# Recognizing a charged helical surface with a nanobody

Charged and greasy side chains make different demands on a partner: a charge needs water or a polar counterpart, while hydrocarbon favors close packing. This site on 5-carboxymethyl-2-hydroxymuconate isomerase from Lentzea poses both problems at once, with arginines and aspartates lying among valine, isoleucine and leucine on a mostly helical surface.

The target sequence: MPQITVEYSAELGGALDRRALALALHRTVGPLVSAEVEAVKTRFRQIEESVIGDGSPAAMVHVRIGLLTGRSVELKQEVGRVGIGLVRDHLKPVEGLPTQLTLEVYDMDRDQYQKVVV

The starting nanobody: QVQLQESGGGLVQAGGSLRLSCAASGRTGYILAMGWFRQAPGKEREFVAAIGWYSERTYDADSVKGRFAISRDNAKNTVYLQMNSLKPEDTAVYYCAAEVLVRTSDGYELKNYWGQGTQVTVSS

Predicted complex (target, then binder):
């Protein structure tokens, strides 16, 4: 059930090891939130142009992790720390390009969530 | 908020081996990476090896690749640096470092915490 979205600046296209990051997120976050690894889904969205702060050259990665409601604040905070660590570990530094990593965990309504395998 | 305790340094003959340990305590749930740096007399501190806390990906400096291996013990919050085929050029104080998330008013920032260092001396 976890739904993961990774948005990243175009300048990071060669620096972010996307497939490895997705599989690491699935393998780590799934068990942490008692979800089957097969139920975890990650998509990547490259941002054509990003402007950060005062417009100085910089890049970003922003992660959103949707979990079904009912998990504690402490568990959601732990998911966030794990997620940031994994993003960091799958991102090569780009010389001259400071990069901000951000992540949020949000609740998906358990009663409105549907899944079918076809 | 994180304390690091190194051990395992000492005197060894060239070609020999040592294993360094670094145990972390305190707010270890906020560690993103741990690793080793070294500083030889008259030189700047240089990177040796690191391991990602959650990914367990390892990173080695070219000067030690193939000779040194970093690993961690998840249960003990401890990292190890196995140093093989030691050379006199490896003589230095070895520092354990942890990269830690620290909460700020605007989110998080990364802060490095350092151990006290352990001397490694390689005699010819």
């Amino acid at each position: 059930m976890p739904q993961i979205t990774v948005e990243y600046s175009a300048e990071l296209g060669g620096a972010l090891d996307r497939r490895a990051l997705a599989l690491a997120l699935h393998r780590t976050v799934g068990p942490l939130v008692s979800a089957e690894v097969e139920a975890v889904k990650t998509r990547f969205r490259q941002i054509e142009e990003s402007v950060i702060g005062d417009g100085s050259p910089a890049a970003m990665v922003h992660v959103r992790i949707g979990l079904l409601t009912g998990r504690s604040v402490e568990l959601k905070q732990e998911v966030g720390r794990v997620g940031i660590g994994l993003v960091r570990d799958h991102l090569k530094p780009v010389e001259g390009l400071p990069t901000q990593l951000t992540l949020e965990v949000y609740d998906m309504d358990r009663d409105q969530y549907q899944k079918v395998v076809v | 908020q994180v304390q690091l305790q190194e051990s395992g340094g000492g005197l060894v003959q060239a070609g020999g081996s040592l294993r360094l340990s670094c145990a972390a305590s305190g707010r270890t749930g906020y560690i993103l990476a741990m690793g080793w740096f070294r500083q030889a007399p008259g030189k700047e501190r240089e990177f040796v090896a690191a391991i990602g806390w959650y990914s367990e990906r390892t990173y080695d400096a070219d000067s030690v690749k193939g000779r040194f291996a970093i690993s961690r013990d998840n249960a003990k919050n401890t990292v190890y640096l196995q140093m093989n085929s030691l050379k006199p050029e490896d003589t230095a104080v070895y520092y354990c470092a942890a990269e830690v998330l620290v909460r700020t008013s605007d989110g998080y920032e990364l802060k490095n915490y350092w151990g006290q260092g352990t001397q490694v001396t390689v005699s010819s």

Residues are numbered sequentially along each chain, without an antibody numbering scheme. All structures and binding effects here are computed, and only experiments could confirm them.

At the outset, the nanobody's first binding loop, CDR1, meets the target's Arg81 and Gly85. CDR2 covers Val82, Leu86, Asp89 and His90 and forms a salt bridge with Asp17. CDR3 lies against Arg81 and forms a salt bridge with Arg88. Every replacement below is in the nanobody, and the starting design is the first running best.

## Tyrosine 54 to arginine, tyrosine 59 to phenylalanine, arginine 103 to leucine

In CDR2, Tyr54 rests on the target's Val82 and Leu86, and Tyr59 hydrogen-bonds to the backbone of Asp89. Arg103 in CDR3 grazes the target's Gln77. Changing them to arginine, phenylalanine and leucine, respectively, leaves the predicted hold on the target far looser than that of the running best.

The mutant has no reliable pose. A charge placed against valine and leucine may be costly, but the three effects cannot be separated.

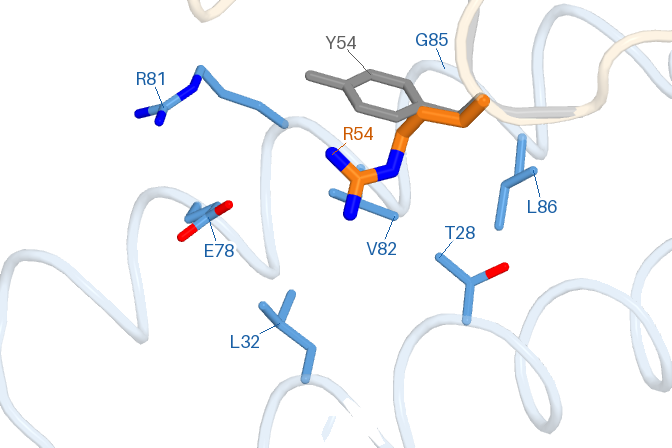
Tyrosine 54 to arginine, laid onto the earlier pose near the target's Val82 and Leu86, with the old side chain gray, the new one orange and target residues blue. Each close-up shows one of several predicted models, with close polar atoms joined by dashes; the discussion ignores those that don't recur across predictions.

## Glycine 52 to arginine, tyrosine 54 to tryptophan, arginine 57 to glutamate

Within CDR2, Gly52 skims the target's Asp89, Tyr54 covers Val82 and Leu86, and Arg57 pairs with Asp17 while leaning on His90. Substituting arginine, tryptophan and glutamate, in that order, makes for a much worse binder in the prediction.

No dependable arrangement emerges. Glutamate could repel Asp17, and the added bulk at the other positions could crowd the helix.

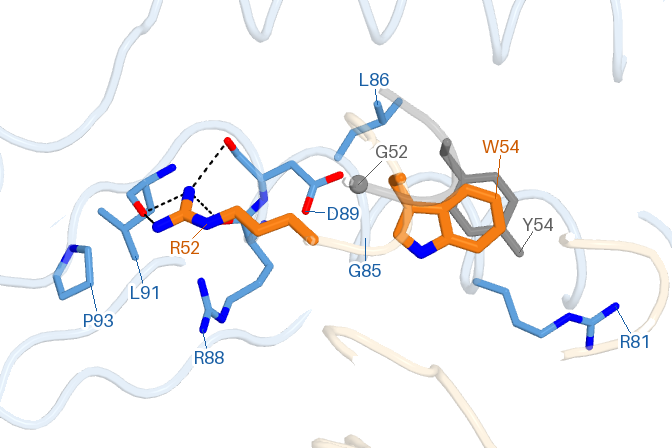
Tyrosine 54 to tryptophan and glycine 52 to arginine, with the target's Gly85, Leu86 and Asp89.

## Glycine 29 to glutamate, alanine 33 to glycine

In CDR1, Gly29 makes a backbone hydrogen bond with the target's Arg81, and Ala33 has no lasting contact. With glutamate at 29 and glycine at 33, predicted binding is enhanced, and this mutant becomes the running best.

Glu29 keeps the backbone bond, while Gly33 stays clear of the target. A negative charge near Arg81 may help, although no salt bridge appears and neither replacement is tested alone.

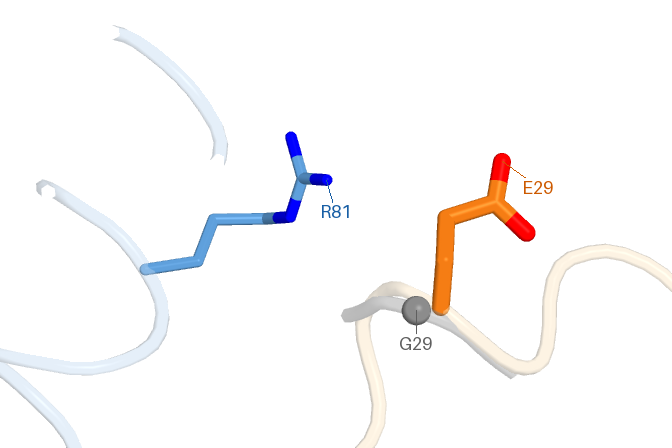
Glycine 29 to glutamate beside the target's Arg81.

## Leucine 110 to lysine

Leu110 in CDR3 brushes the target's Arg88. Lysine here leaves the modelled grip much weaker than that of the running best.

The mutant cannot be placed with confidence. A positive charge may be unwelcome beside Arg88, and could compete with it for the nanobody's Glu99.

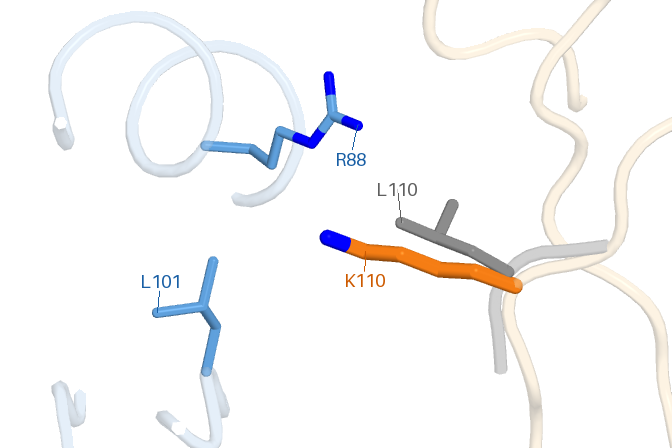
Leucine 110 to lysine, laid onto the earlier pose near the target's Arg88 and Leu101.

## Tryptophan 53 to leucine

Trp53 in CDR2 makes only glancing contact with the target's Asp89. Against the target, leucine here is predicted to make for an essentially unchanged binder, and the running best keeps tryptophan.

Leu53 touches Asp89 just as lightly, suggesting that the large ring adds little to the interface.

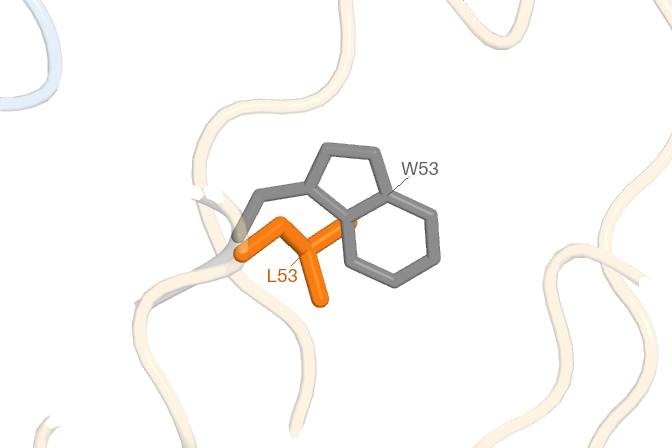
Tryptophan 53 to leucine, with no target residue close enough to be drawn.

## Glycine 52 to isoleucine, serine 55 to leucine

Gly52 lies at the fringe of the target's Asp89, while Ser55, also in CDR2, sits against that aspartate and hydrogen-bonds to it. With isoleucine at 52 and leucine at 55, expected binding is sharply reduced.

No convincing pose remains. Leucine cannot supply serine's hydroxyl, and both replacements bring hydrocarbon bulk toward a carboxylate, so either could be responsible.

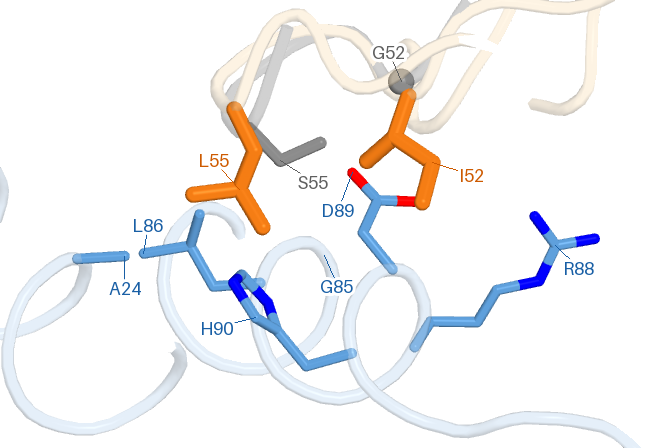
Serine 55 to leucine and glycine 52 to isoleucine, laid onto the earlier pose near the target's Leu86, Asp89 and His90.

## Tyrosine 54 to asparagine, leucine 110 to glycine, lysine 111 to tyrosine

Tyr54 spans the target's Val82 and Leu86. In CDR3, Leu110 just reaches Arg88, and Lys111 has no steady partner. Replacing them with asparagine, glycine and tyrosine, respectively, leaves the computed hold tighter, and all three enter the running best.

Asn54 keeps only the Val82 contact, and neither Gly110 nor Tyr111 engages the target steadily. The nanobody's Arg57, however, now lies against Asp89 and hydrogen-bonds to its backbone. A smaller residue at 54 may let CDR2 settle differently, though the gain belongs to the whole set.

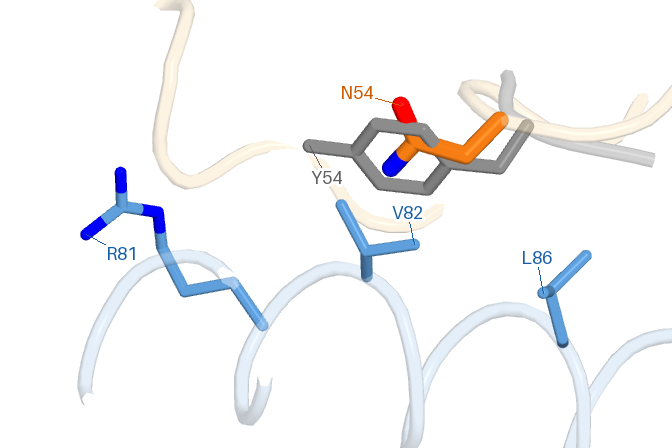
Tyrosine 54 to asparagine, with the target's Arg81, Val82 and Leu86.

## Tryptophan 53 to leucine in a new background

Trp53 still only skims the target's Asp89. In this background, leucine makes for a better predicted binder and joins the running best.

Leu53 has the same faint contact, so the contacts do not explain the gain. A replacement that is neutral in one sequence can evidently matter in another.

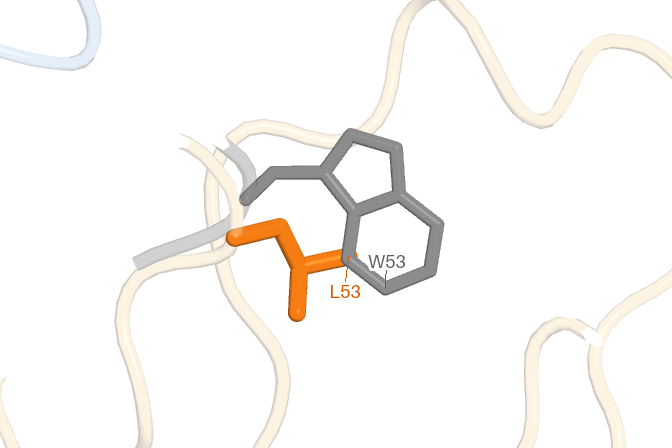
Tryptophan 53 to leucine, again with no target residue near enough to be shown.

## Tyrosine 108 to histidine

Tyr108 in CDR3 lightly touches the target's Gln77. With histidine in its place, binding is predicted to be greatly reduced.

The model finds no trustworthy pose. So slight a contact hardly explains the loss; the tyrosine may instead support the shape of CDR3.

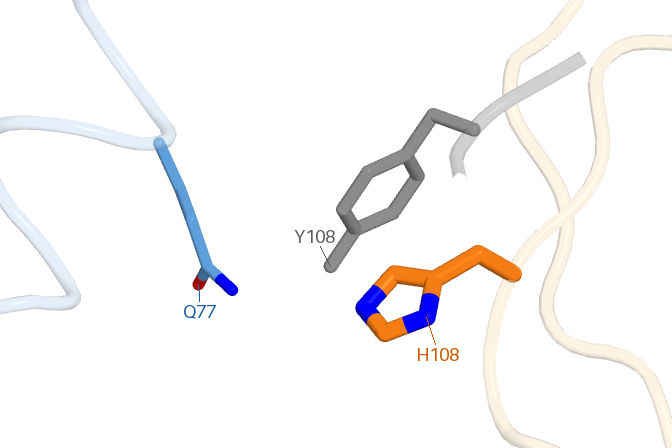
Tyrosine 108 to histidine, laid onto the earlier pose beside the target's Gln77.

## Glutamate 29 to tyrosine, tyrosine 108 to asparagine

In the running best, Glu29 now only grazes the target's Arg81, as Tyr108 does Gln77. Tyrosine at 29 and asparagine at 108 leave the predicted hold far looser.

The pose is again uncertain. Losing Tyr108 may be enough, as the histidine mutant suggests, but removing the negative charge near Arg81 could contribute.

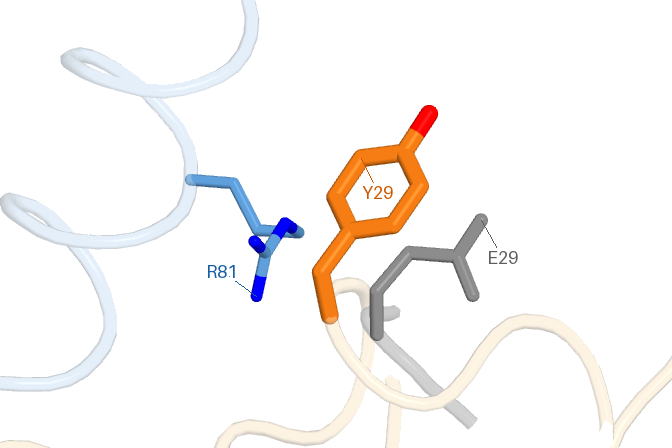
Glutamate 29 to tyrosine beside the target's Arg81.

## Tyrosine 59 to phenylalanine

Tyr59 hydrogen-bonds to the backbone of the target's Asp89. Phenylalanine, the same ring without the hydroxyl, makes for a better binder by computation and is carried forward.

Phe59 rests against Asp89 instead. The hydrogen bond may not have repaid the cost of stripping water from the hydroxyl. This replacement also appears in the first mutant, whose poor showing therefore more likely stems from its other changes.

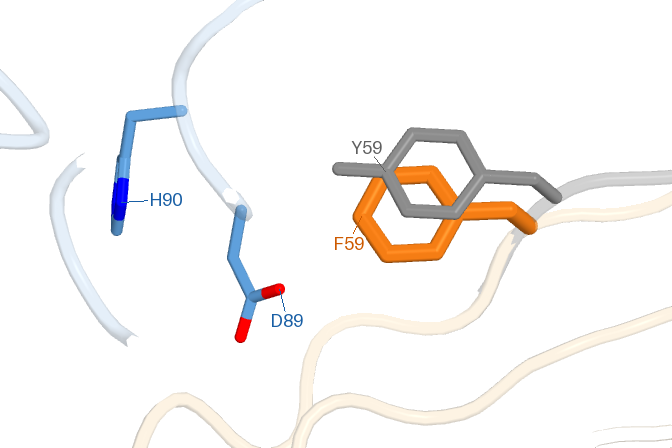
Tyrosine 59 to phenylalanine, with the target's Asp89 and His90.

## Leucine 32 to glutamine, serine 55 to tyrosine

The nanobody's Leu32, in CDR1, now nestles against the target's Ile84 and makes a backbone hydrogen bond with Arg88. Ser55 still bonds to Asp89. With glutamine at 32 and tyrosine at 55, modelled binding falls steeply.

No reliable complex emerges. Glutamine puts a polar group at a hydrophobic contact, and tyrosine is probably too long to reproduce serine's bond. Either could account for the loss.

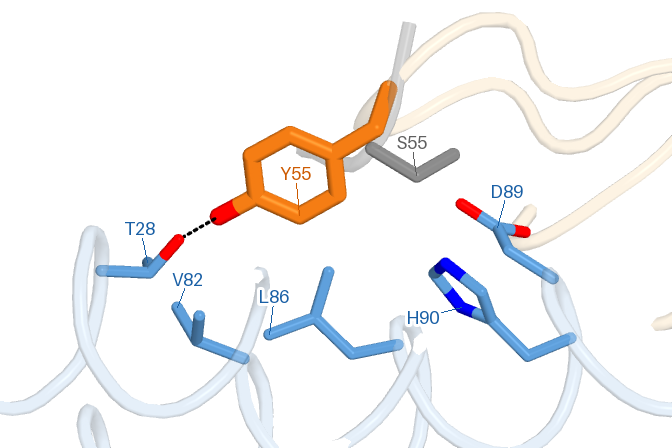
Serine 55 to tyrosine, with the target's Leu86, Asp89 and His90.

## Leucine 32 to arginine

The nanobody's Leu32 contacts the target's Ile84 and Arg88. Arginine here leaves the expected hold much looser than that of the running best.

The mutant has no well-defined pose. A long cation probably suits neither the hydrocarbon of Ile84 nor the flanking charges of Arg81 and Arg88.

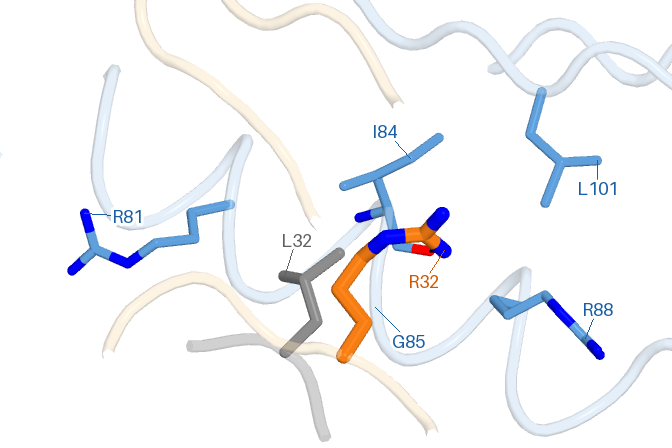
Leucine 32 to arginine among the target's Arg81, Ile84, Gly85 and Arg88.

## Leucine 32 to serine

Serine offers a small, uncharged alternative to the leucine lying against the target's Ile84. It makes for a far worse binder in the model.

No pose is convincing. Serine could in principle keep the backbone bond to Arg88, so the likely cost is lost hydrophobic packing.

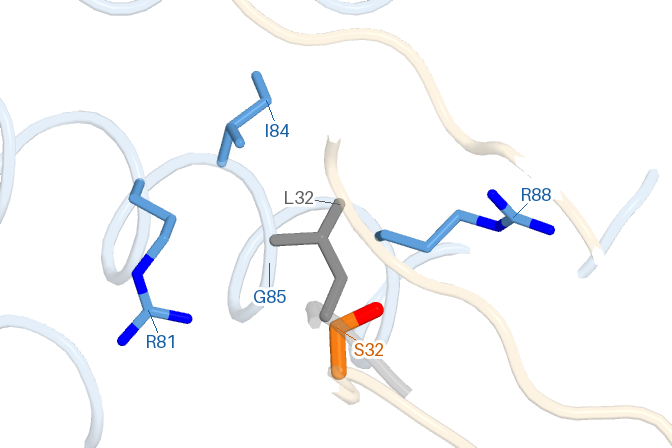
Leucine 32 to serine, with the target's Ile84, Gly85 and Arg88.

## Glutamate 29 to tyrosine, leucine 32 to isoleucine, tyrosine 108 to threonine

Glu29 and Tyr108 lightly touch the target's Arg81 and Gln77, respectively, while Leu32 engages Ile84 and Arg88. With tyrosine at 29, isoleucine at 32 and threonine at 108, predicted binding is strongly reduced.

Tyr29 lies against the target's Glu78 and Arg81, with a backbone hydrogen bond to the latter, but the nanobody's Tyr30 loses its own Arg81 contact. Ile32 meets Gly85 in place of Ile84 and Arg88, and Thr108 has no steady partner. Leucine's particular shape may matter, although the loss of Tyr108 clouds that inference.

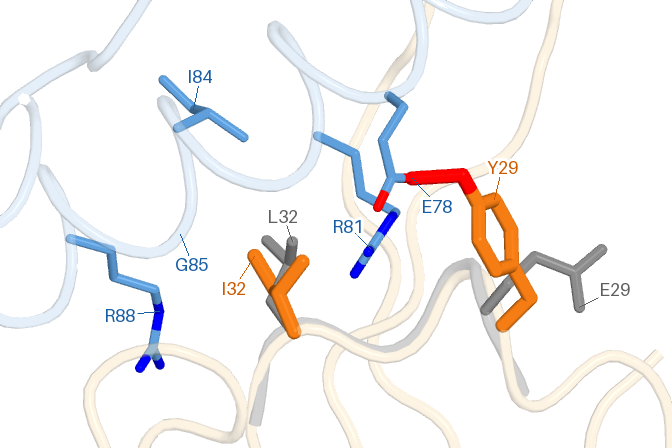
Leucine 32 to isoleucine and glutamate 29 to tyrosine, with the target's Glu78, Arg81, Ile84 and Gly85.

## What the site asks of a binder

The best design overall carries Glu29, Gly33, Leu53, Asn54, Phe59, Gly110 and Tyr111. It has a confidently modelled interface and is predicted to bind far better than the starting nanobody.

Its sequence: QVQLQESGGGLVQAGGSLRLSCAASGRTEYILGMGWFRQAPGKEREFVAAIGLNSERTFDADSVKGRFAISRDNAKNTVYLQMNSLKPEDTAVYYCAAEVLVRTSDGYEGYNYWGQGTQVTVSS

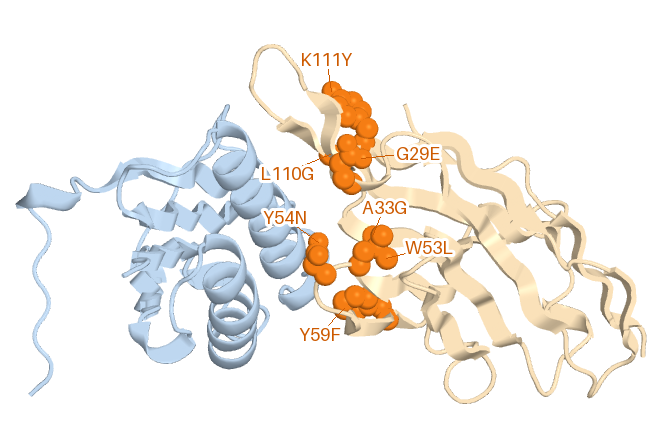
The whole final complex, with the target pale blue, the binder pale orange and side chains that differ from the start shown as orange spheres.

The predictions favor hydrophobic packing at one end of the site: leucine at nanobody position 32 against the target's Ile84, with Tyr30 on Arg81 and Leu101 on both. Opposite charges complete the frame, the nanobody's Glu99 pairing with Arg88 and its Arg57 with Asp17. Of these five nanobody residues, only Leu32 is tested by single replacements.

Around the target's Asp89, the favored design has a small hydrogen-bond donor, Ser55, and a nonpolar ring, Phe59. Leucine is favored over tryptophan at 53 in the later background, and a compact asparagine at 54 suffices against Val82.

The predictions disfavor polar or charged side chains at nanobody position 32, lysine at 110, and replacing Tyr108, however slight its contact. On the weaker evidence of combined replacements, they also argue against bulk at 52 and 55, arginine or tryptophan at 54, and a negative charge at 57.